The target was a sulfurtransferase from Trypanosomatidae, with this sequence: MQHLTYAAMKALVTKKLSGDLHMCILDVRSTDEVAGGAIPASVNVPLDQLETALQLTADEFRKKYSAPKPEVSDHVVTYCLRGMRAERAAAALHSSGYRNVDVYPGSWAEWSEQEKCAA

The starting design was a 91-residue minibinder: SEQEKLEKEVYKILKKLEKLVNKLKKSKLSDEDRLKKVREIGKVNNKLYDFMDIIGFFDEEIKEKVMSYGNFLMNERERLEEEIKKRKAAQ

In silico complex, binder last:
């Protein structure tokens, strides 16, 4: 498990948006928080729903979260506002058999600030 | 300061969480009743993650304690769900 920098996260997001990379970016903030913005190509599964969400079938997950359920072999990157919830989410993913889980600890707070500066 | 008041609230909630987990560990409950308590306590633990994250409180000792309780509750939930499932399948 790695802790990603903003630069590494930006590279992953850019490759995912261009179609050059298959992976899951998991936003574990509340739905209210996501209304204020989210990292492009992310899927929102609030932390308090995550363990139940991982027990859903692929069809149930897609229906509820409007995105494919990541397979246990997929690369998953978790983030939240400042990293605390993302670490908890990574532990839950590991417990559910996910083997390629990284954390973006800078999360939305860092991403949103860095993206403003790039503009 | 407002940040100091918010950080004191973390300690207050953590103390409550510690008491709930200790009481659960000493209790003699059916698997079903224990699972209900584990889920209730898990909600307190998850809200503490949310709160610490939102206010930016990252004291490493406190973070490790909160994570340890989260791991215990997750493992206990999984164990209890499996035991209840096995018992219902045997009926």
């Amino acid at each position: 498990m790695q802790h990603l920098t903003y630069a590494a996260m930006k590279a992953l997001v850019t490759k995912k948006l261009s179609g050059d990379l298959h992976m899951c970016i998991l936003d574990v903030r509340s739905t209210d928080e996501v209304a204020g913005g989210a990292i492009p190509a992310s899927v929102n599964v609030p932390l308090d729903q995550l363990e139940t969400a991982l027990q859903l079938t692929a069809d149930e997950f897609r229906k509820k979260y409007s995105a494919p359920k990541p397979e246990v072999s997929d690369h998953v990157v978790t983030y939240c506002l400042r990293g605390m919830r993302a670490e908890r989410a990574a532990a839950a993913l590991h417990s559910s058999g996910y083997r390629n889980v990284d954390v973006y600890p800078g999360s939305w707070a860092e991403w949103s600030e860095q993206e403003k500066c790039a503009a | 300061s407002e940040q100091e008041k918010l950080e004191k609230e973390v300690y207050k909630i953590l103390k409550k969480l510690e008491k709930l987990v200790n009481k659960l560990k000493k209790s003699k409950l059916s698997d079903e009743d224990r699972l209900k308590k584990v889920r209730e306590i898990g909600k307190v633990n998850n809200k503490l993650y949310d709160f610490m994250d939102i206010i930016g409180f990252f004291d490493e000792e406190i973070k490790e304690k909160v994570m340890s309780y989260g791991n215990f509750l997750m493992n206990e939930r999984e164990r209890l769900e499996e035991e209840i499932k096995k018992r219902k399948a045997a009926q």

The site centred on a target loop, C80 to G83, and the helical stretch after it, M84 to S95, with L47 and E51 alongside. From the binder's second helix, D53 met the loop and target R85, while Y49 and M52 lay against target M84. The third helix paired K63 with target E87 and R77 with target E51, and reached target S95 through M74 and E78. All structures and effects described here came from computation, not from experiment.

## Mutant 1: S30K/D50T

For the binder carrying S30K/D50T, predicted association with the target was favored over the starting design. Position 50, in the second helix, gave up its salt bridge to target R85, although threonine still rested against that arginine. Loop position 30 made no lasting contact in either form. Binder F58 gained contact with target M84, and Y49 lost target L47. The bridge thus appeared dispensable, but neither mutation could be credited alone. This mutant became the current lead.

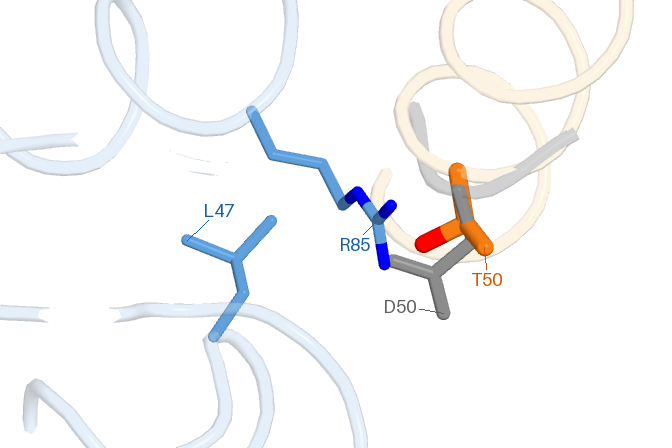
D50T beside target L47 and R85, with the old side chain gray, the new one orange and target residues blue. Dashes in these pictures mark polar contacts in a single prediction; some don't hold up in repeat predictions, and the text doesn't count them.

## Mutant 2: F51K/E78N

With F51K/E78N engineered in, the target was predicted to find the binder a tighter partner. In the third helix, the shorter, neutral N78 kept the hydrogen bond that glutamate had made to target S95. Position 51, in the second helix, had no steady partner on the target before or after. The contacts did not explain the gain. Both mutations were carried into the current lead.

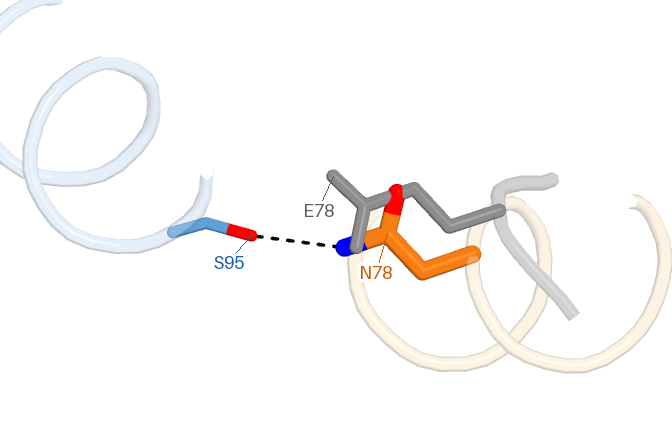
E78N beside target S95.

## Mutant 3: D53V/R77F

Once D53V/R77F was introduced, binding was expected to fall far below that of the current lead. Binder D53 had hydrogen-bonded to the target backbone at L81, R82, G83 and M84 and formed a salt bridge with R85, while binder R77 had paired with target E51. Neither nonpolar replacement could supply such bonds, and the mutant could not be placed reliably on the target.

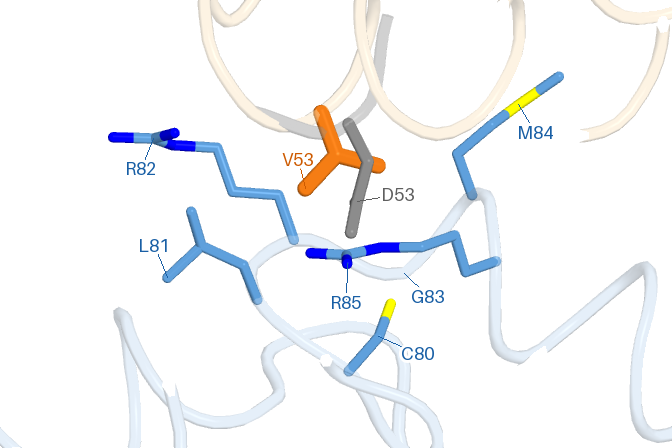
D53V laid onto the earlier design's pose, with target C80 through R85.

## Mutant 4: N46D/T50D

Modelled association of the N46D/T50D mutant was disfavored relative to the current lead. In the second helix, N46 had leaned on target L47, whereas D46 only grazed target L47, D48 and R88. The restored D50 touched target R85 without a salt bridge. Binder Y49 and G70 lost hydrogen bonds to target R88, and D53 lost contact with target C80. Repulsion between binder D46 and target D48 may have contributed.

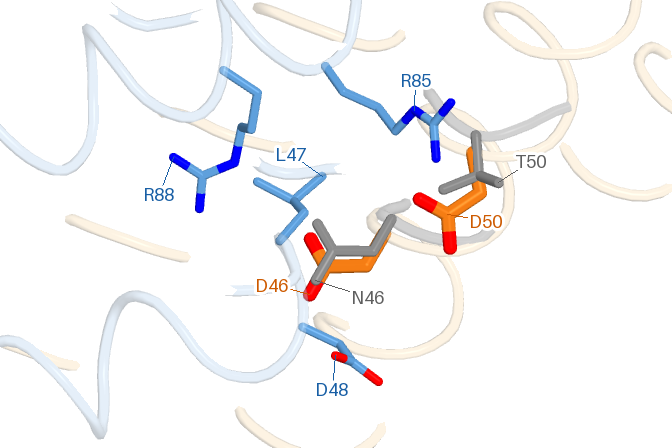
N46D/T50D with target L47, D48, R85 and R88.

## Mutant 5: M52L/R77I

M52L/R77I made the binder a looser predicted partner than the current lead. Leucine at position 52 still met target M84, but the short, uncharged I77 hardly reached target E51 and could not form the salt bridge. Hydrogen bonds from binder G70 and N71 to target R88 also disappeared, while binder R39 came against target E51. The lost polar contacts were a plausible cause, though a cost from M52L could not be excluded.

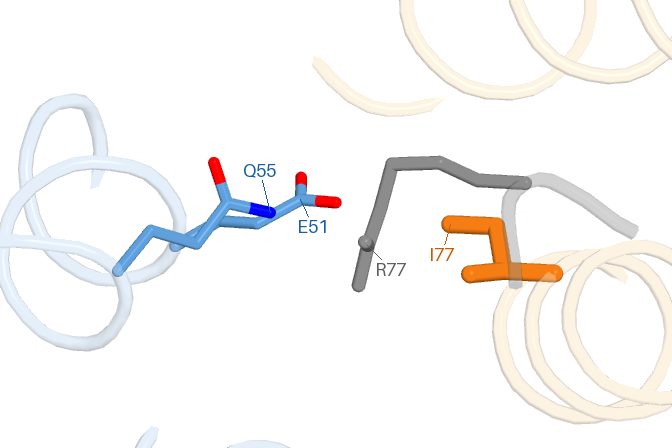
R77I with target E51 and Q55.

## Mutant 6: D53W

With D53W, binding was expected to decrease sharply relative to the current lead. No dependable binding arrangement emerged. A small carboxylate is well suited to accepting hydrogen bonds from several backbone amides in a loop, whereas tryptophan's bulky ring can neither do that nor balance the charge of target R85. This single mutation showed how much the modelled complex depended on binder position 53.

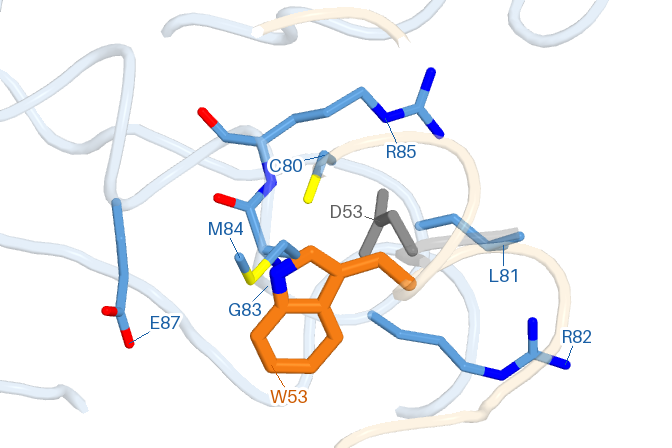
D53W laid onto the earlier design's pose, with target C80 through R85 and E87.

## Mutant 7: D53W/M74T

For the binder carrying D53W/M74T, computed association was strongly disfavored relative to the current lead. Binder M74 had covered target A91, A92 and S95, small residues that a shorter threonine might struggle to reach. The binder's placement was again uncertain, but since D53W had done as much alone, little could be learned about M74T.

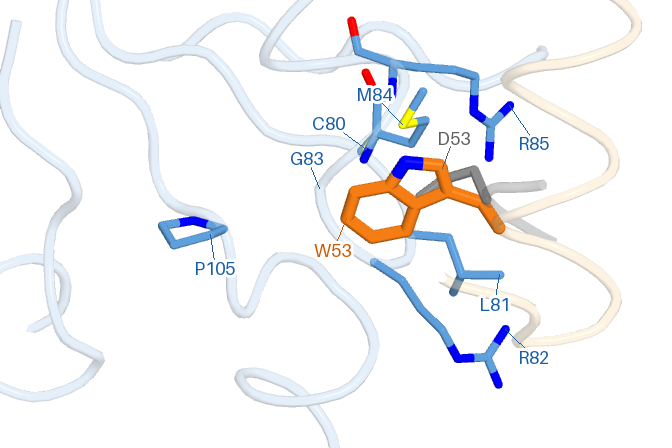
D53W from the double mutant laid onto the earlier design's pose, with target C80 through R85 and P105.

## Mutant 8: R77K

With R77K built in, the target was predicted to find the binder an essentially unchanged partner. Lysine preserved both the packing and the salt bridge with target E51, suggesting that either long, positive side chain served here. Binder Y49 and N71 lost their hydrogen bonds to target R88 at no evident cost. The current lead kept R77.

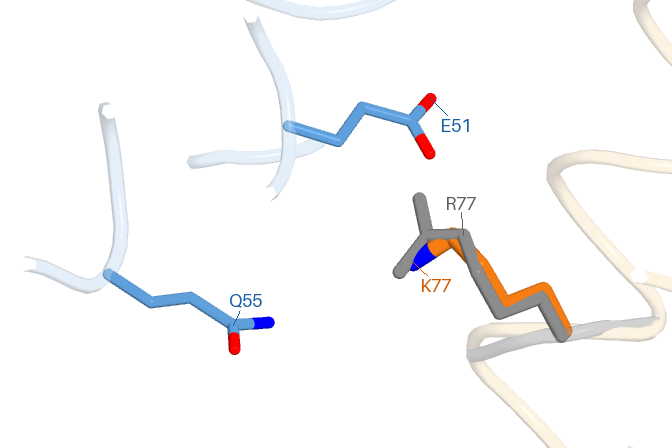
R77K with target E51 and Q55.

## Mutant 9: D53K

Once D53K was made, expected binding dropped far below that of the current lead. The binder sat differently, with K53 hydrogen-bonding to the backbone of target R82 and touching target P105. The rest of aspartate's network was gone. A positive side chain was probably a poor match for a site formed by backbone amides and flanked by arginines.

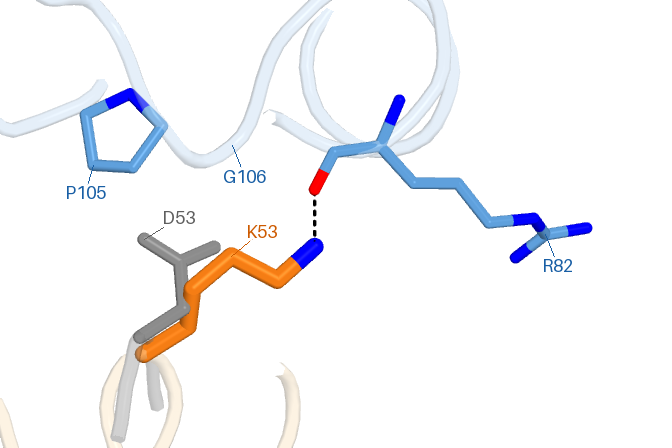
D53K with the old binder laid onto the new pose, showing target R82, P105 and G106.

## Mutant 10: Y49F

Predicted association of the Y49F mutant was on par with the current lead. Removing the hydroxyl removed a hydrogen bond to target R88, but the ring stayed against target M84 and R88. Packing therefore seemed to matter more at this position than the hydrogen bond did. The mutation was not retained.

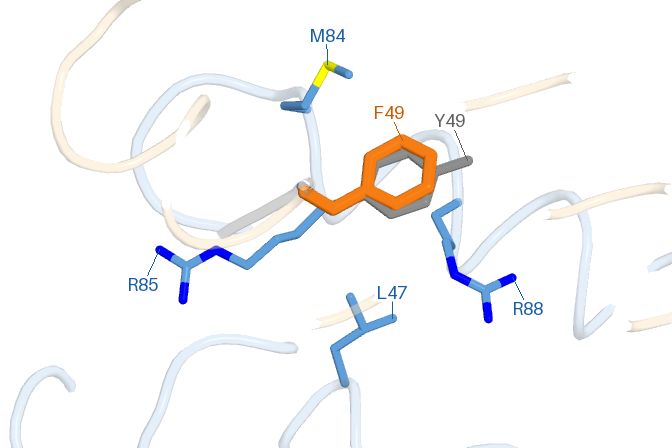
Y49F with target L47, M84, R85 and R88.

## Mutant 11: I54T/R77Y

Engineering in I54T/R77Y gave the target a looser modelled partner than the current lead. Position 54, in the second helix, bonded to target R82 through its own backbone, and threonine kept that bond. Y77 still lay against target E51 but had no charge to pair with it. This fitted a role for the salt bridge, although the effect of I54T was not separated out.

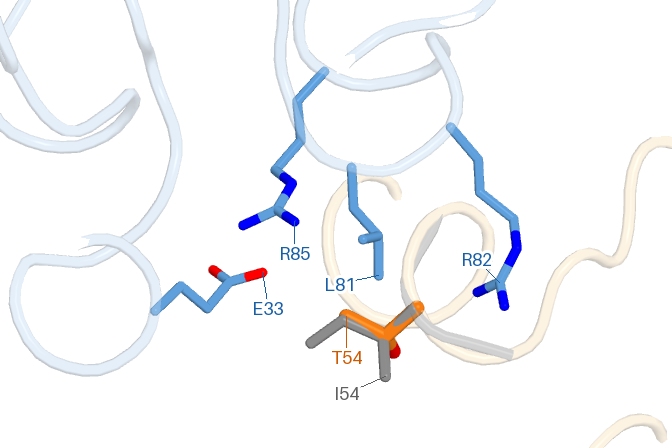
I54T with target E33, L81, R82 and R85.

## Mutant 12: T50K

With T50K, binding was expected to stay level with the current lead. Lysine rested against target R85 as threonine had, despite the like charges, perhaps because its flexible chain could hold the amino group away. Position 50 again appeared not to need an acid. T50 remained in the current lead.

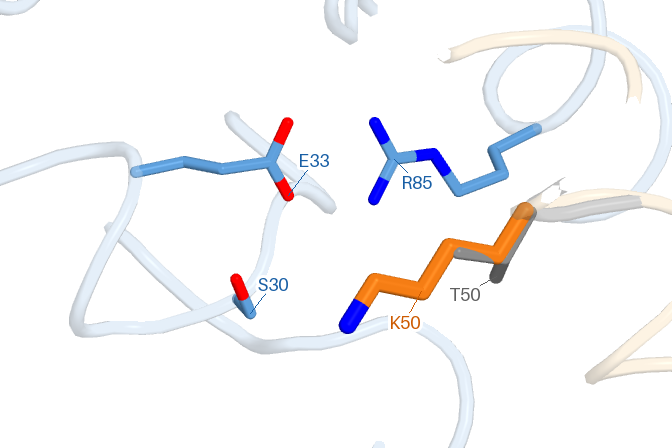
T50K with target S30, E33 and R85.

## Mutant 13: D53T

For the D53T binder, predicted association was heavily disfavored relative to the current lead. The binder shifted to another pose, in which T53 touched target P105 and made none of the former bonds to the loop. Being small and polar was apparently not enough, which pointed to the carboxylate itself as the important feature.

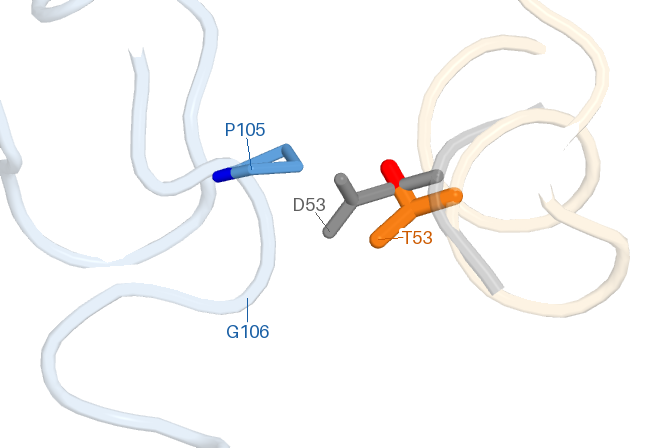
D53T with the old binder laid onto the new pose, showing target P105 and G106.

## Mutant 14: F58W/K63V

With F58W/K63V in place, the target was predicted to find the binder a much looser partner than the current lead. In the binder's loop, W58 retained contact with target R82 and M84. V63 also stayed against target M84 but lost lysine's salt bridge to target E87, and binder Y49 lost its hydrogen bond to target R88. The missing charge pair, the larger ring or both could have been responsible.

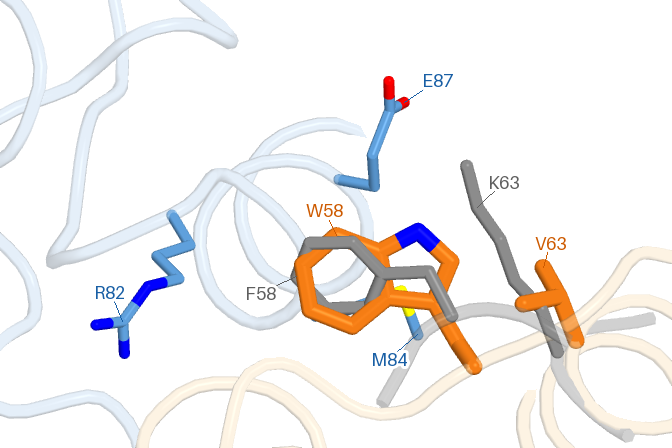
F58W/K63V with target R82, M84 and E87.

## Mutant 15: Y49T/M52E

Once Y49T/M52E was introduced, binding was expected to decrease relative to the current lead. T49 touched target M84 and R85 but no longer reached R88, and binder D53 lost contact with target C80. E52 remained against target M84, placing a charge beside a nonpolar side chain. Both mutations made the surroundings of that methionine more polar, a likely source of the penalty.

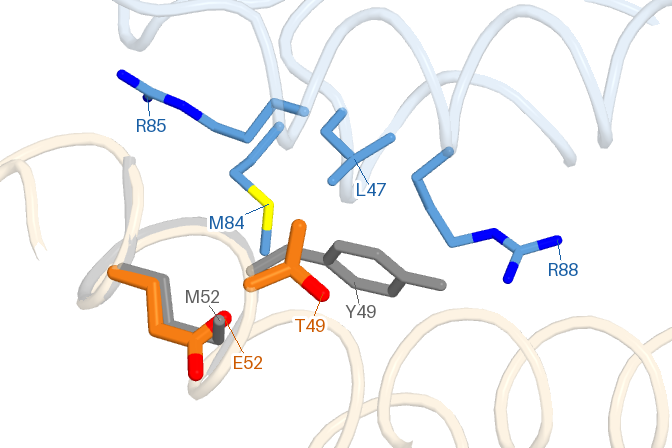
Y49T/M52E with target L47, M84, R85 and R88.

## Mutant 16: Y49I

For the binder carrying Y49I, computed association was favored over the current lead. Isoleucine gave up tyrosine's hydrogen bond, yet kept contact with target M84 and R88 and added R85. The backbone hydrogen bond to target R88 passed from binder G70 to M67, and D53 lost contact with target C80. A branched hydrocarbon may have fitted better among the methionine and the arginines' nonpolar stems. Y49I joined the current lead.

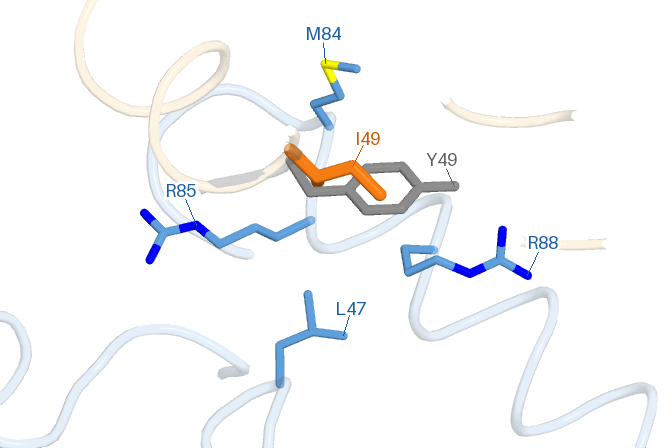
Y49I with target L47, M84, R85 and R88.

## Mutant 17: M74L/N78L

M74L/N78L left the binder about as tight a predicted partner as the current lead. L74 covered target A91, A92 and S95 as methionine had, while L78 exchanged a hydrogen bond to target S95 for simple packing. This part of the third helix seemed tolerant, although opposing effects could have cancelled. Neither mutation was kept.

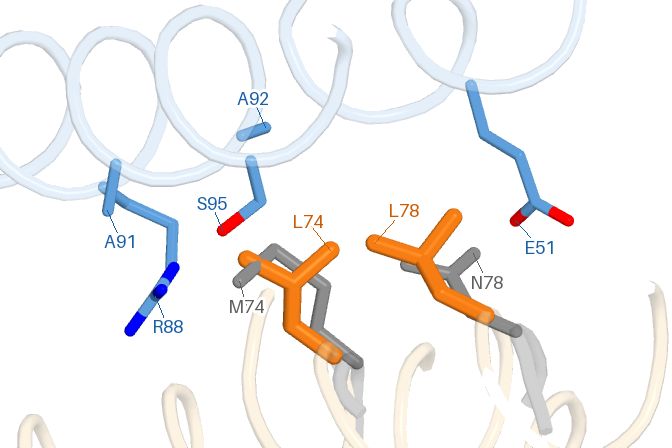
M74L/N78L with target E51, R88, A91, A92 and S95.

## The design and its lessons

The best design overall carried S30K/Y49I/D50T/F51K/E78N and was predicted to bind far better than the starting design, with a confidently modelled interface. Its sequence was: SEQEKLEKEVYKILKKLEKLVNKLKKSKLKDEDRLKKVREIGKVNNKLITKMDIIGFFDEEIKEKVMSYGNFLMNERNRLEEEIKKRKAAQ

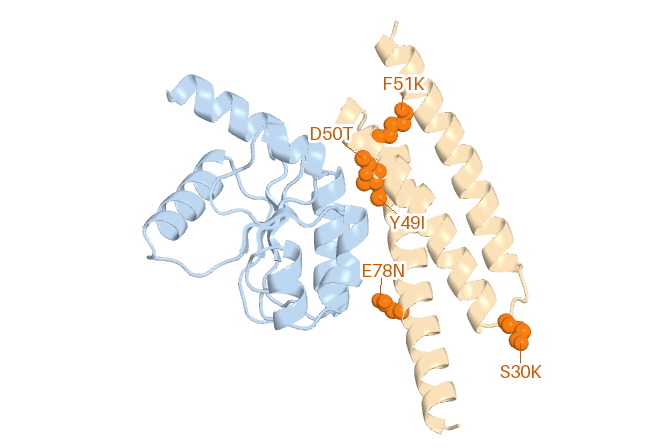
The whole final complex, with the target pale blue, the binder pale orange and side chains that differ from the start as orange spheres.

Above all, the predictions favored aspartate at binder position 53, bonded to the target backbone from L81 to M84 and paired with R85. Next to that anchor, they favored nonpolar packing around target M84, supplied by binder I49, M52, F58, V66, M67 and the stem of K63. At position 49, isoleucine did better than an aromatic ring.

They also favored positive side chains opposite the target's glutamates: arginine or lysine at binder position 77 for target E51, and probably lysine at 63 for target E87, although these charges were only ever removed in double mutants. Binder position 50 accepted threonine or lysine, 74 methionine or leucine, and 78 asparagine or leucine.

The predictions argued against making the surface around target M84 more polar, against adding acids at binder positions 46 and 50 together, and against combining a larger ring at 58 with an uncharged 63. Most strongly, they argued against replacing binder D53, where every substitute tried came with a large loss in predicted binding.